# Nanobody substitutions against a P27 family phage terminase small subunit

The target is a P27 family phage terminase small subunit.

Target sequence: MKNSEKTPKPPQNLSLSARKAWKTLILEYQIEDAAGLRLLGEFCHALDRAEEARAKIRDEGTTFKDRFGQLRENPSVAVERGSVQTMLACLKSLNLDLEPLQPRPGRPPGK

Starting nanobody, numbered sequentially along the chain: QVQLVESGGGMVQPGGSLRLSCAASGFNFIFYEMAWVRRAPGKGPEWVSTISGLVGTTYYADSVKGRFTISRDNAKNTLYLQMNSLKPEDTALYYCARGEPLGLPLSVGDIVYWGQGTQVTVSS

Computed backbone of the complex, before any changes:
């Protein structure tokens, strides 16, 4: 169904869950400008990386012993951390607060 | 100041239905995992159901699967629990709980924000 209110298309190569997040945020905040859509794309890619890293951590644990018995951090822990940091940076650049201190209007889409 | 206010509880006969609501404020609801947790008389808290932020993925305790449906309305900042085929074992104080943002998993022991609860009583 086509009309003048169609949602901007998500970047390719997003998981189904990340595509749902894209649509959810577009609909809630009506992000339409090129800079905002680029930031949202980065957010959604970071979400996919974070979810993939979390799955690996569940399967492998947060640490492992190398061949010498020394405890090492699973590299997926760093990937998860960096991906969440990227998501937070994108939200700040889109002017979206997780916990506003006072009730106030969010920034309009396109900022 | 995060606030979670539950409503919709009451007394119902076995086999009946109730719909709980939770009005949320003080945070950007769309990003947060939300959950229902219940406390039966003489028991500790029991996780009932979770719905993720952004994507809306739902999870259920085995004891309620097929009978309860969690949902959310992000435009109204409201969490719901539709409870069908209620049993006396479902009698409890039901709490709305805010989980972690950005897809982090929810654990009952890690919940910092709870509402005051709404009582559900299932008896003949």
């Amino acid at each position: 169904m086509k009309n003048s209110e169609k949602t901007p298309k998500p970047p390719q190569n997003l998981s189904l869950s990340a595509r749902k997040a894209w649509k959810t945020l577009i609909l809630e905040y009506q992000i339409e400008d090129a800079a905002g859509l680029r930031l949202l794309g980065e957010f959604c890619h970071a979400l996919d990386r974070a979810e993939e890293a979390r799955a690996k951590i569940r399967d492998e644990g947060t640490t492992f012993k190398d061949r010498f018995g020394q405890l090492r951090e699973n590299p997926s822990v760093a990937v998860e951390r960096g991906s969440v940091q990227t998501m937070l940076a994108c939200l700040k650049s889109l002017n979206l607060d997780l916990e506003p201190l006072q009730p106030r209007p969010g920034r309009p889409p396109g900022k | 100041q995060v606030q979670l206010v539950e409503s919709g509880g009451g007394m119902v006969q076995p086999g009946g239905s109730l719909r709980l609501s939770c009005a949320a404020s003080g945070f950007n609801f769309i990003f947060y995992e939300m959950a229902w947790v219940r406390r039966a008389p003489g028991k500790g808290p029991e996780w009932v159901s979770t719905i993720s932020g952004l994507v809306g993925t739902t999870y259920y305790a085995d004891s309620v699967k097929g009978r309860f449906t969690i949902s959310r309305d992000n435009a109204k900042n409201t969490l719901y629990l539709q409870m069908n085929s209620l049993k006396p074992e479902d009698t409890a104080l039901y709490y709305c709980a805010r989980g972690e943002p950005l897809g982090l998993p929810l654990s009952v022991g890690d919940i910092v924000y709870w509402g005051q609860g709404t009582q559900v009583t299932v008896s003949s």

Every structure and binding outcome here is a prediction drawn from a modelled interface, not a measurement.

## Round 1: p.Asn28Tyr

With p.Asn28Tyr in CDR1, the modelled interface improves, and the variant becomes the incumbent, the design on which further substitutions are made. Binder Asn28 hydrogen-bonds to target Tyr29 and the backbone of Asp97 and Leu98. Tyrosine gives up those bonds and rests against target Tyr29, Leu96 and Leu98, so added nonpolar contact plausibly outweighs the loss.

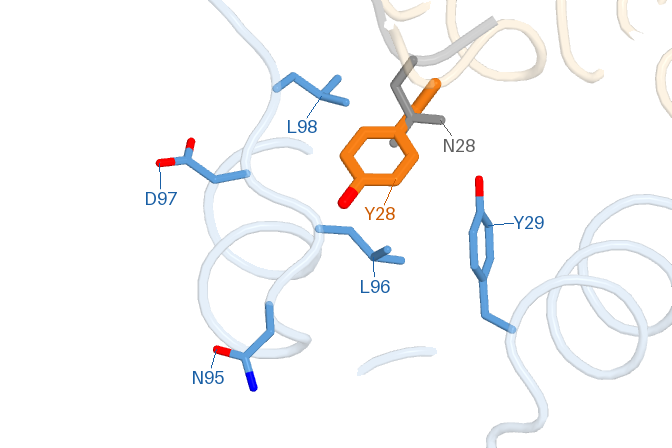
Substitution p.Asn28Tyr, with the old side chain gray, the new one orange and target residues including Tyr29, Leu96 and Leu98 blue. The close-ups each come from a single predicted structure, whose polar contacts are dashed; the text goes by what most predictions agree on, which may be fewer bonds.

## Round 2: p.Phe31Met and p.Thr57Glu

Pairing p.Phe31Met in CDR1 with p.Thr57Glu in CDR2 is computed to be unfavorable, and the incumbent stays. Binder Phe31 sits among target Leu25, Tyr29, Phe43, Leu91 and Leu98. In a shifted pose, methionine keeps Phe43 and Leu91 but exchanges the others for Met87 and Leu88. Binder position 57 loses its faint contact with target Glu51, which a glutamate might repel. Either substitution could be responsible.

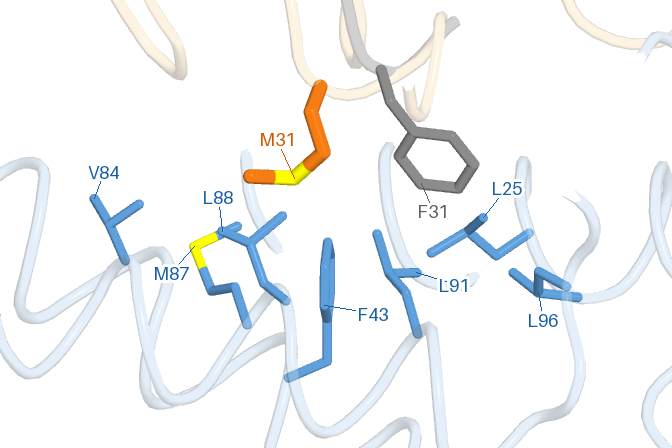
Substitution p.Phe31Met beside target Leu25, Phe43, Met87, Leu88 and Leu91.

## Round 3: p.Tyr28Arg, p.Glu100Arg and p.Leu106Phe

The predicted effect of p.Tyr28Arg in CDR1 with p.Glu100Arg and p.Leu106Phe in CDR3 is positive, and all are carried forward. Binder Arg28 still lies against target Leu96 and Leu98 while adding hydrogen bonds to the backbone of Asn95 and Asp97, a role suited to its nonpolar stem and polar tip. Neither CDR3 position has a lasting contact before or after, though indirect contributions remain possible.

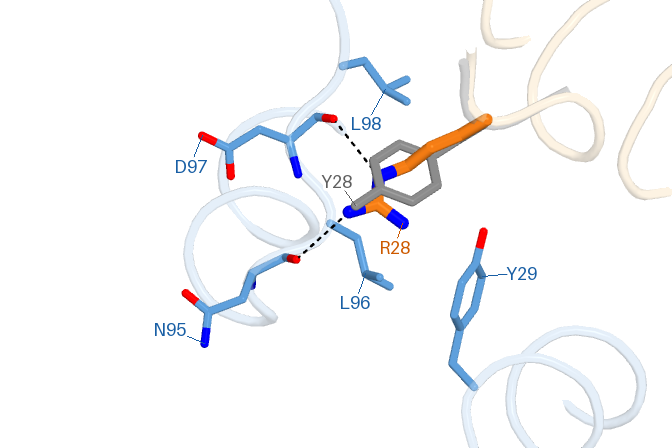
Substitution p.Tyr28Arg with target Tyr29 and the loop from Asn95 to Leu98.

## Round 4: p.Glu33Leu, p.Ile111Val and p.Val112Ile

Combining p.Glu33Leu in CDR1 with p.Ile111Val and p.Val112Ile in CDR3 is computed to be favorable, giving a new incumbent. Binder Val112 only grazes target Gln102, whereas the larger isoleucine settles against Pro103 and Arg104. Binder position 111 loses a marginal contact with target Gly106, and position 33 has no consistent partner either way. The extra packing may help, but its share is not isolated.

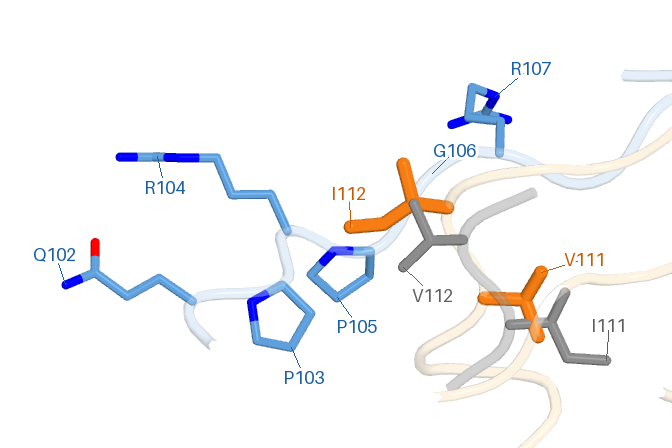
Substitutions p.Val112Ile and p.Ile111Val along the target stretch from Gln102 to Arg107.

## Round 5: p.Arg28Pro and p.Tyr59Phe

The modelled interface deteriorates sharply with p.Arg28Pro in CDR1 and p.Tyr59Phe in CDR2, so neither is kept. Proline cannot donate the hydrogen bonds that binder Arg28 makes to the target backbone, and it merely brushes target Tyr29 and Leu98. That loss probably outweighs the closer contact between binder Phe59 and target Arg58.

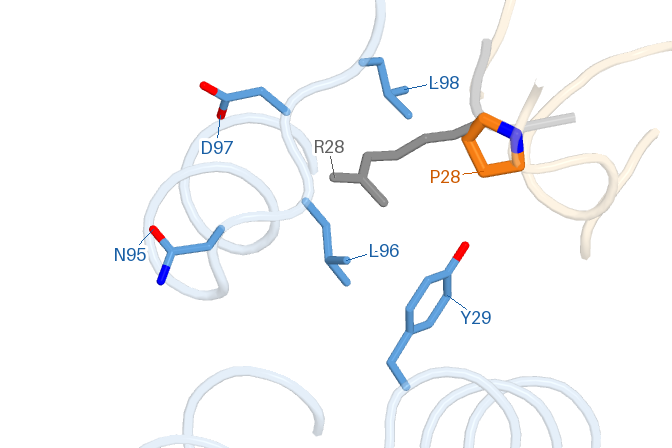
Substitution p.Arg28Pro near target Tyr29, Asn95, Asp97 and Leu98.

## Round 6: p.Arg28Asn

Alone, p.Arg28Asn has a strongly negative predicted effect, and the incumbent stands. The variant cannot be placed reliably on the target, so its contacts are unknown. Asparagine makes hydrogen bonds here in the starting design, but it may be too short to match arginine's coverage of the target loop from Asn95 to Leu98.

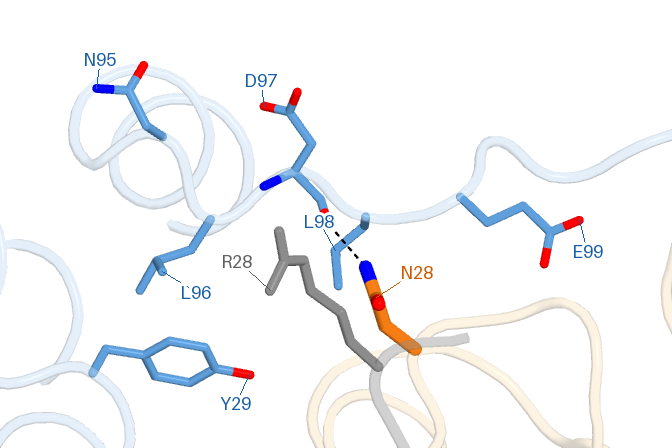
Substitution p.Arg28Asn with target Tyr29 and Asn95 through Glu99.

## Round 7: p.Phe31Leu, p.Gly103Arg and p.Ile112Val

Together, p.Phe31Leu in CDR1 and p.Gly103Arg and p.Ile112Val in CDR3 are computed to be highly unfavorable and are dropped. No dependable pose emerges. In the incumbent, binder Phe31 fills the hydrophobic patch around target Phe43, the Gly103 backbone bonds to target Arg54, and Ile112 meets target Pro103 and Arg104. Smaller side chains at 31 and 112 could loosen the packing, but the cause is unresolved.

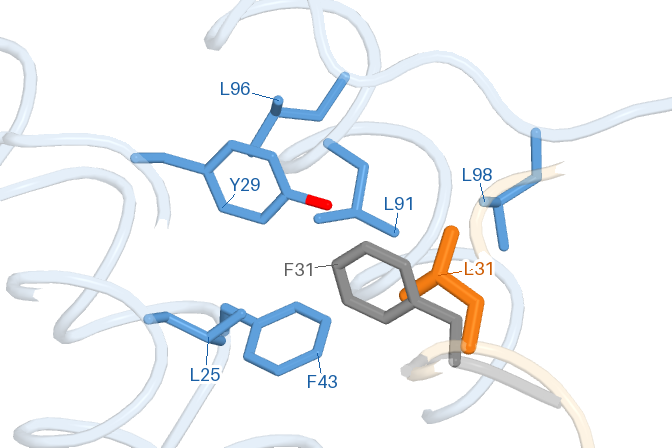
Substitution p.Phe31Leu, overlaid on the earlier pose, among target Leu25, Tyr29, Phe43, Leu91 and Leu98.

## Round 8: p.Gly103Arg and p.Tyr113His

The CDR3 substitutions p.Gly103Arg and p.Tyr113His leave the modelled interface about level, and the incumbent is retained. Binder position 103 trades its backbone bond to target Arg54 for contact with Val84, while position 113 continues to skim target Glu99. Contacts elsewhere are both gained and lost. Arginine seems tolerated at 103, which points suspicion toward the other substitutions of round 7.

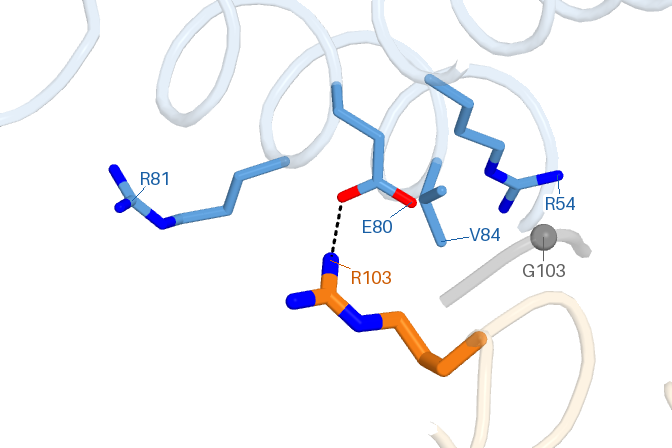
Substitution p.Gly103Arg near target Arg54, Glu80 and Val84, with the old binder overlaid on the new pose.

## Round 9: p.Leu104Gln and p.Gly109Tyr

For p.Leu104Gln and p.Gly109Tyr in CDR3, the predicted effect is roughly neutral, and neither is adopted. Binder Leu104 lies against target Val84 and Leu101, while the more polar glutamine only glances off Arg54 and Val84. Binder position 109 stays without a regular partner. New contacts from binder Ile30 to target Glu28 and Tyr29 may offset the loss.

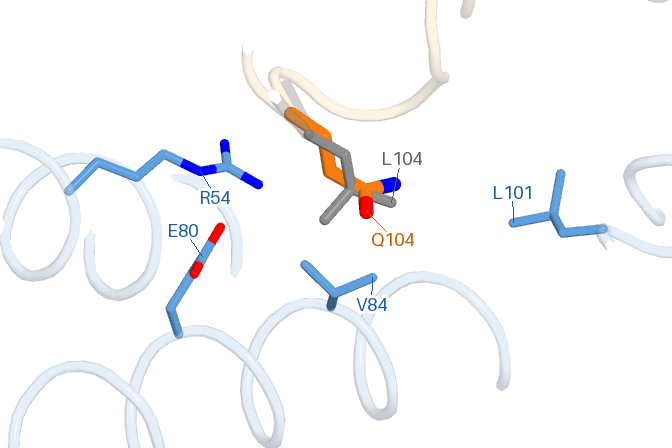
Substitution p.Leu104Gln with target Arg54, Glu80, Val84 and Leu101.

## Round 10: p.Arg28Tyr, p.Tyr32Ser and p.Leu54Phe

Under p.Arg28Tyr and p.Tyr32Ser in CDR1 and p.Leu54Phe in CDR2, the modelled interface deteriorates greatly, and the set is discarded. With no trustworthy pose, explanations are tentative. The backbone bonds offered by binder Arg28 are probably lost, and phenylalanine may crowd the space Leu54 occupies beside target Ala21, Leu25 and Phe43. Binder Tyr32 has only light contact with target Leu98 and Glu99 to lose.

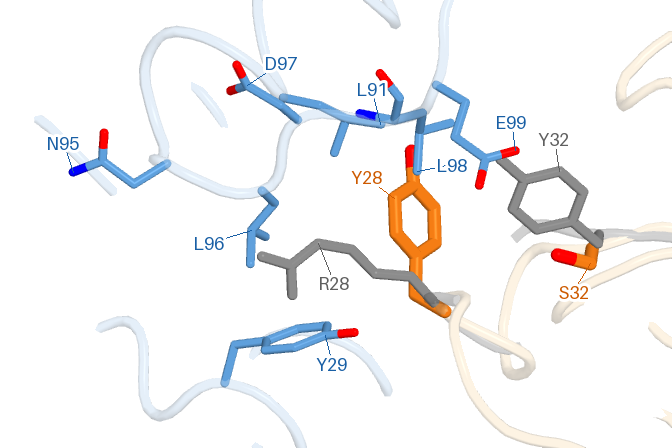
Substitutions p.Arg28Tyr and p.Tyr32Ser, overlaid on the earlier pose, near target Tyr29, Leu96, Leu98 and Glu99.

## Round 11: p.Ile30Arg and p.Pro105Leu

With p.Ile30Arg in CDR1 and p.Pro105Leu in CDR3, the modelled interface improves, and the variant takes over as incumbent. Binder Ile30 hardly reaches target Thr24 and Tyr29, but the longer, positively charged arginine forms a salt bridge with Glu28. Binder position 105 gives up a slight contact with target Glu80.

Elsewhere, binder Leu33, Trp47 and Ser52 engage target Arg54, Arg58 and Glu51 respectively, while binder Arg28 lets go of target Asn95 and Leu96. The salt bridge is an appealing explanation, although this wider rearrangement may also matter.

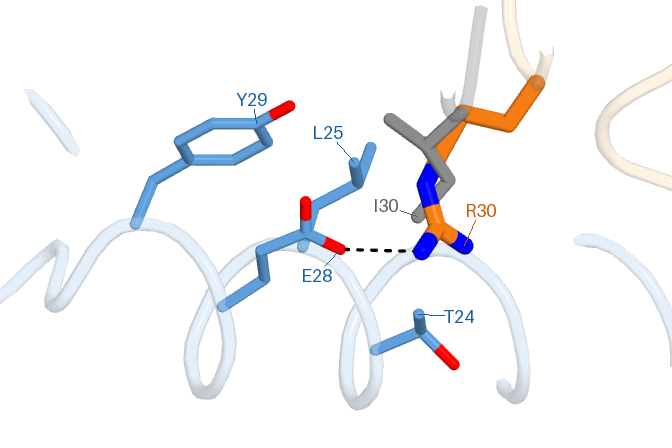
Substitution p.Ile30Arg beside target Thr24, Leu25, Glu28 and Tyr29.

## Round 12: p.Phe31Ser and p.Tyr32Phe

The CDR1 pair p.Phe31Ser and p.Tyr32Phe is computed to be very unfavorable and is set aside. The variant's placement is uncertain, but a small, polar serine is unlikely to replace binder Phe31 among target Leu25, Tyr29, Phe43, Leu91 and Leu98. Removing the hydroxyl from binder Tyr32, at the fringe of the interface, looks like the milder change.

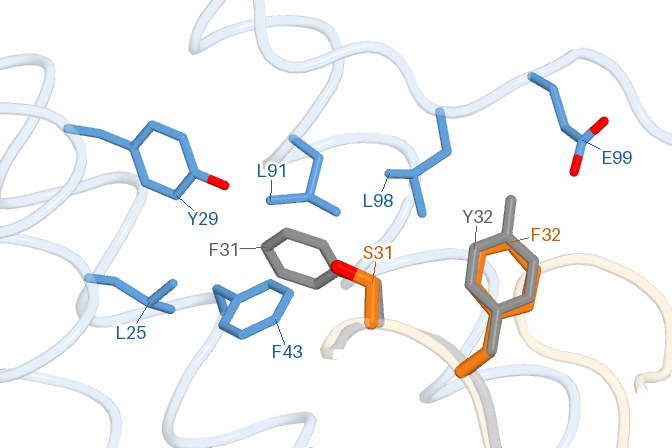
Substitutions p.Phe31Ser and p.Tyr32Phe, overlaid on the earlier pose, with target Leu25, Phe43, Leu91, Leu98 and Glu99.

## Round 13: p.Pro101Val, p.Leu104Val and p.Phe106Val

A large negative predicted effect follows p.Pro101Val, p.Leu104Val and p.Phe106Val in CDR3, leaving the incumbent in place. Beforehand, binder Pro101 contacts target Leu88 and Leu98, Leu104 meets target Arg54 and Glu80, and Phe106 covers target Arg54, Ile57 and Arg58. Valines could shorten the loop's reach and alter its shape, though there is no reliable pose to confirm this.

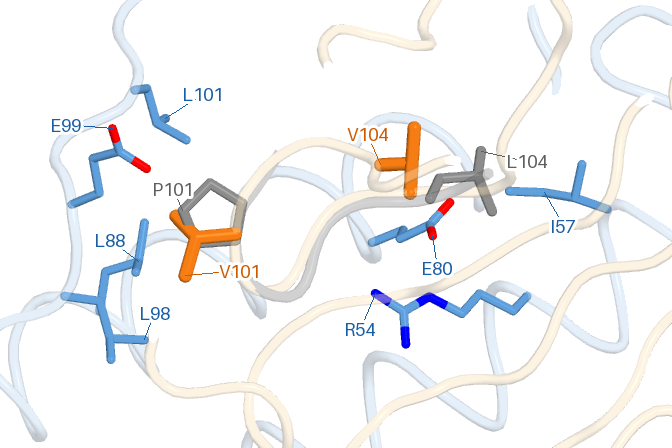
Substitutions p.Pro101Val and p.Leu104Val near target Arg54, Glu80, Leu88 and Leu98.

## Round 14: p.Phe27Leu, p.Leu102Phe and p.Gly103Gln

The modelled interface deteriorates markedly with p.Phe27Leu in CDR1 and p.Leu102Phe and p.Gly103Gln in CDR3, and none is kept. Binder Phe102 retains leucine's contacts with target Phe43, Met87 and Leu88 and adds Val84 and Leu91, but loses the backbone bond to Arg54. Binder Leu27 newly engages target Glu99, and position 103 remains marginal. Meanwhile binder Phe31 parts from target Phe43, suggesting that the added bulk displaces useful neighbors.

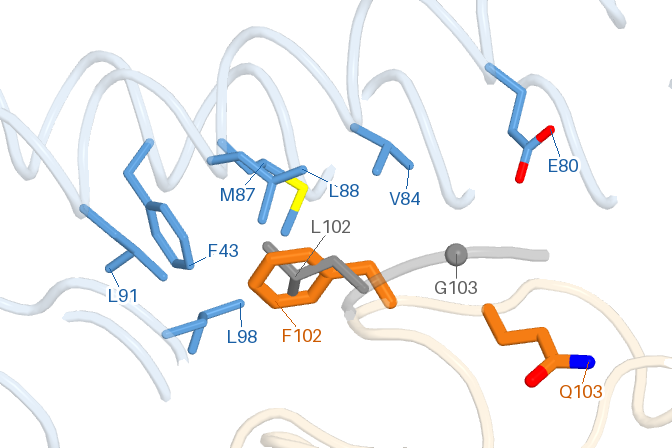
Substitutions p.Leu102Phe and p.Gly103Gln with target Phe43, Val84, Met87, Leu88 and Leu91.

## Round 15: p.Arg28Asn and p.Ser52Asp

Introducing p.Arg28Asn in CDR1 and p.Ser52Asp in CDR2 is computed to be strongly unfavorable, so the incumbent holds. Binder Asn28 keeps arginine's contacts with target Tyr29 and Leu98 and regains its original backbone bonds. Binder Asp52 replaces serine's hydrogen bond to target Glu51 with a close approach of negative charges. Repulsion is plausible, but p.Arg28Asn is costly by itself in round 6, so aspartate cannot take all the blame.

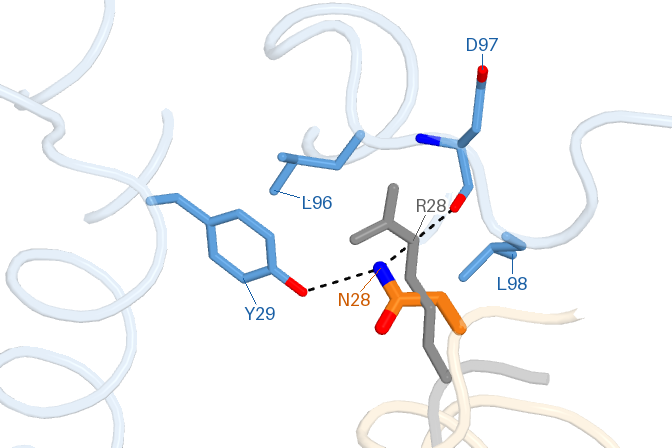
Substitution p.Arg28Asn beside target Tyr29, Leu96, Asp97 and Leu98.

## Round 16: p.Phe27Glu and p.Arg98Lys

The predicted effect of p.Phe27Glu in CDR1 with p.Arg98Lys in CDR3 is strongly negative, and both are dropped. Binder Arg98 forms a salt bridge with target Glu99, which the shorter lysine scarcely reaches despite having the same charge. Binder Ser52 also loses its bond to target Glu51. Binder position 27 has no persistent target contact before or after, so any effect there is presumably indirect.

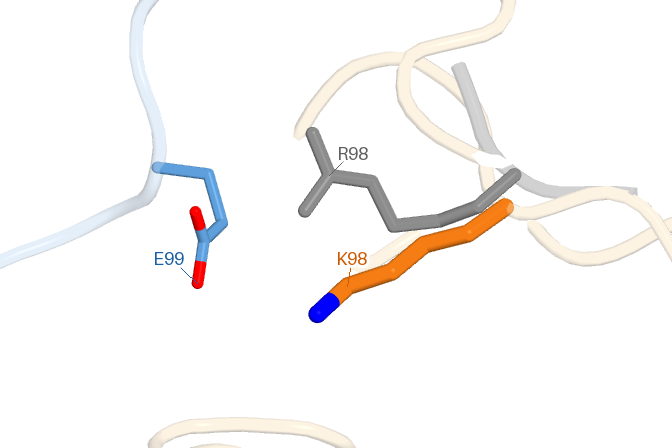
Substitution p.Arg98Lys and target Glu99, with the old binder overlaid on the new pose.

## Round 17: p.Phe106Val

With p.Phe106Val alone in CDR3, the modelled interface deteriorates, and phenylalanine stays. Its ring lies across target Arg54, Ile57 and Arg58, whereas valine keeps no stable contact. Binder Trp47 and Tyr60 also disengage from target Arg58, and binder Ser52 from target Glu51. Although it has no partner on arrival in round 3, binder Phe106 now appears to support this side of the interface.

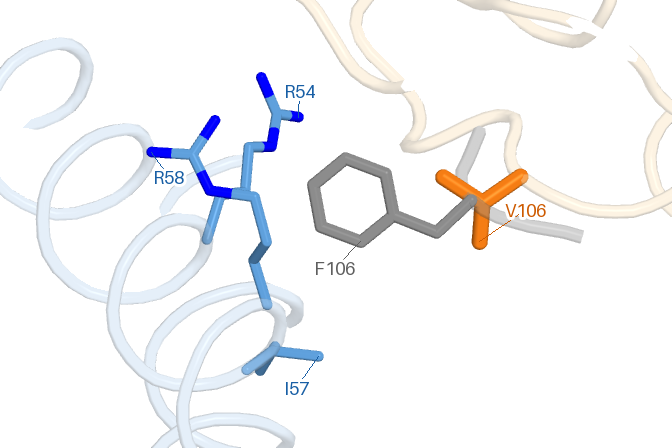
Substitution p.Phe106Val next to target Arg54, Ile57 and Arg58.

## Round 18: p.Leu33Asp, p.Ser52Asn and p.Leu102Tyr

Spanning the three CDRs, p.Leu33Asp, p.Ser52Asn and p.Leu102Tyr are computed to be highly unfavorable and are not adopted. No credible pose is available. The incumbent's Leu33 rests on target Arg54, its Ser52 bonds to target Glu51, and its Leu102 nestles among target Phe43, Met87 and Leu88. A bulky tyrosine with a polar tip may suit that last site poorly, but the individual effects cannot be separated.

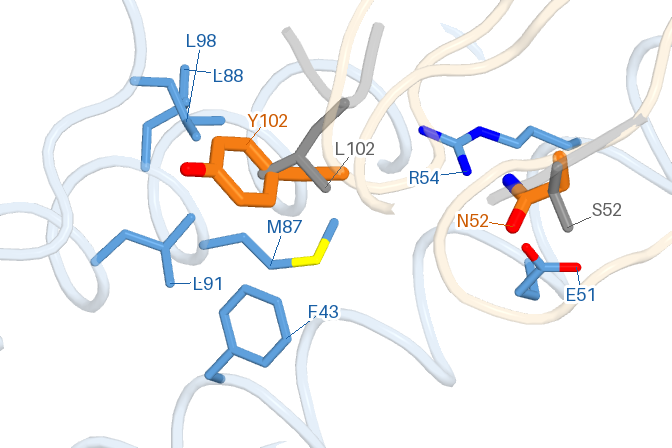
Substitutions p.Leu102Tyr and p.Ser52Asn, overlaid on the earlier pose, with target Phe43, Glu51, Arg54, Met87 and Leu88.

## The final design and what the target favors

The round 11 incumbent is the best design overall, with a predicted interface that is confident and much improved over the start. It carries p.Asn28Arg, p.Ile30Arg, p.Glu33Leu, p.Glu100Arg, p.Pro105Leu, p.Leu106Phe, p.Ile111Val and p.Val112Ile.

Final sequence: QVQLVESGGGMVQPGGSLRLSCAASGFRFRFYLMAWVRRAPGKGPEWVSTISGLVGTTYYADSVKGRFTISRDNAKNTLYLQMNSLKPEDTALYYCARGRPLGLLFSVGDVIYWGQGTQVTVSS

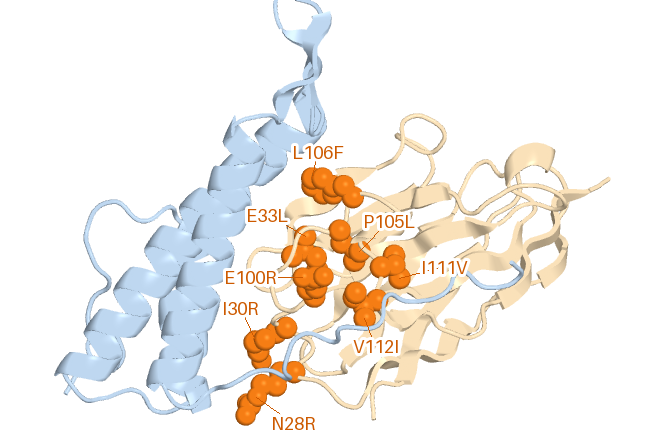
The final complex, with the target pale blue, the binder pale orange and side chains that differ from the start as orange spheres.

The predictions favor a closely fitted hydrophobic center, with aromatic Phe31 and aliphatic Leu54, Pro101 and Leu102 of the binder covering the target surface around Phe43, Leu88, Leu91 and Leu98. Around it they favor long, positively charged side chains: binder Arg28 at target Tyr29 and Leu98, Arg30 opposite target Glu28, and Arg98 opposite target Glu99. Along the target helix from Glu51 to Arg58, the preferred binder offers the hydroxyls of Ser52 and Thr57 to the glutamate and a large ring at 106 to the arginines and Ile57.

The clearest changes to avoid are asparagine at binder position 28 and valine at 106, since each is tested alone. Combined substitutions argue more tentatively against proline at 28, removing the ring at 31, adding one at 102, using lysine at 98, or placing an acidic side chain near target Glu51.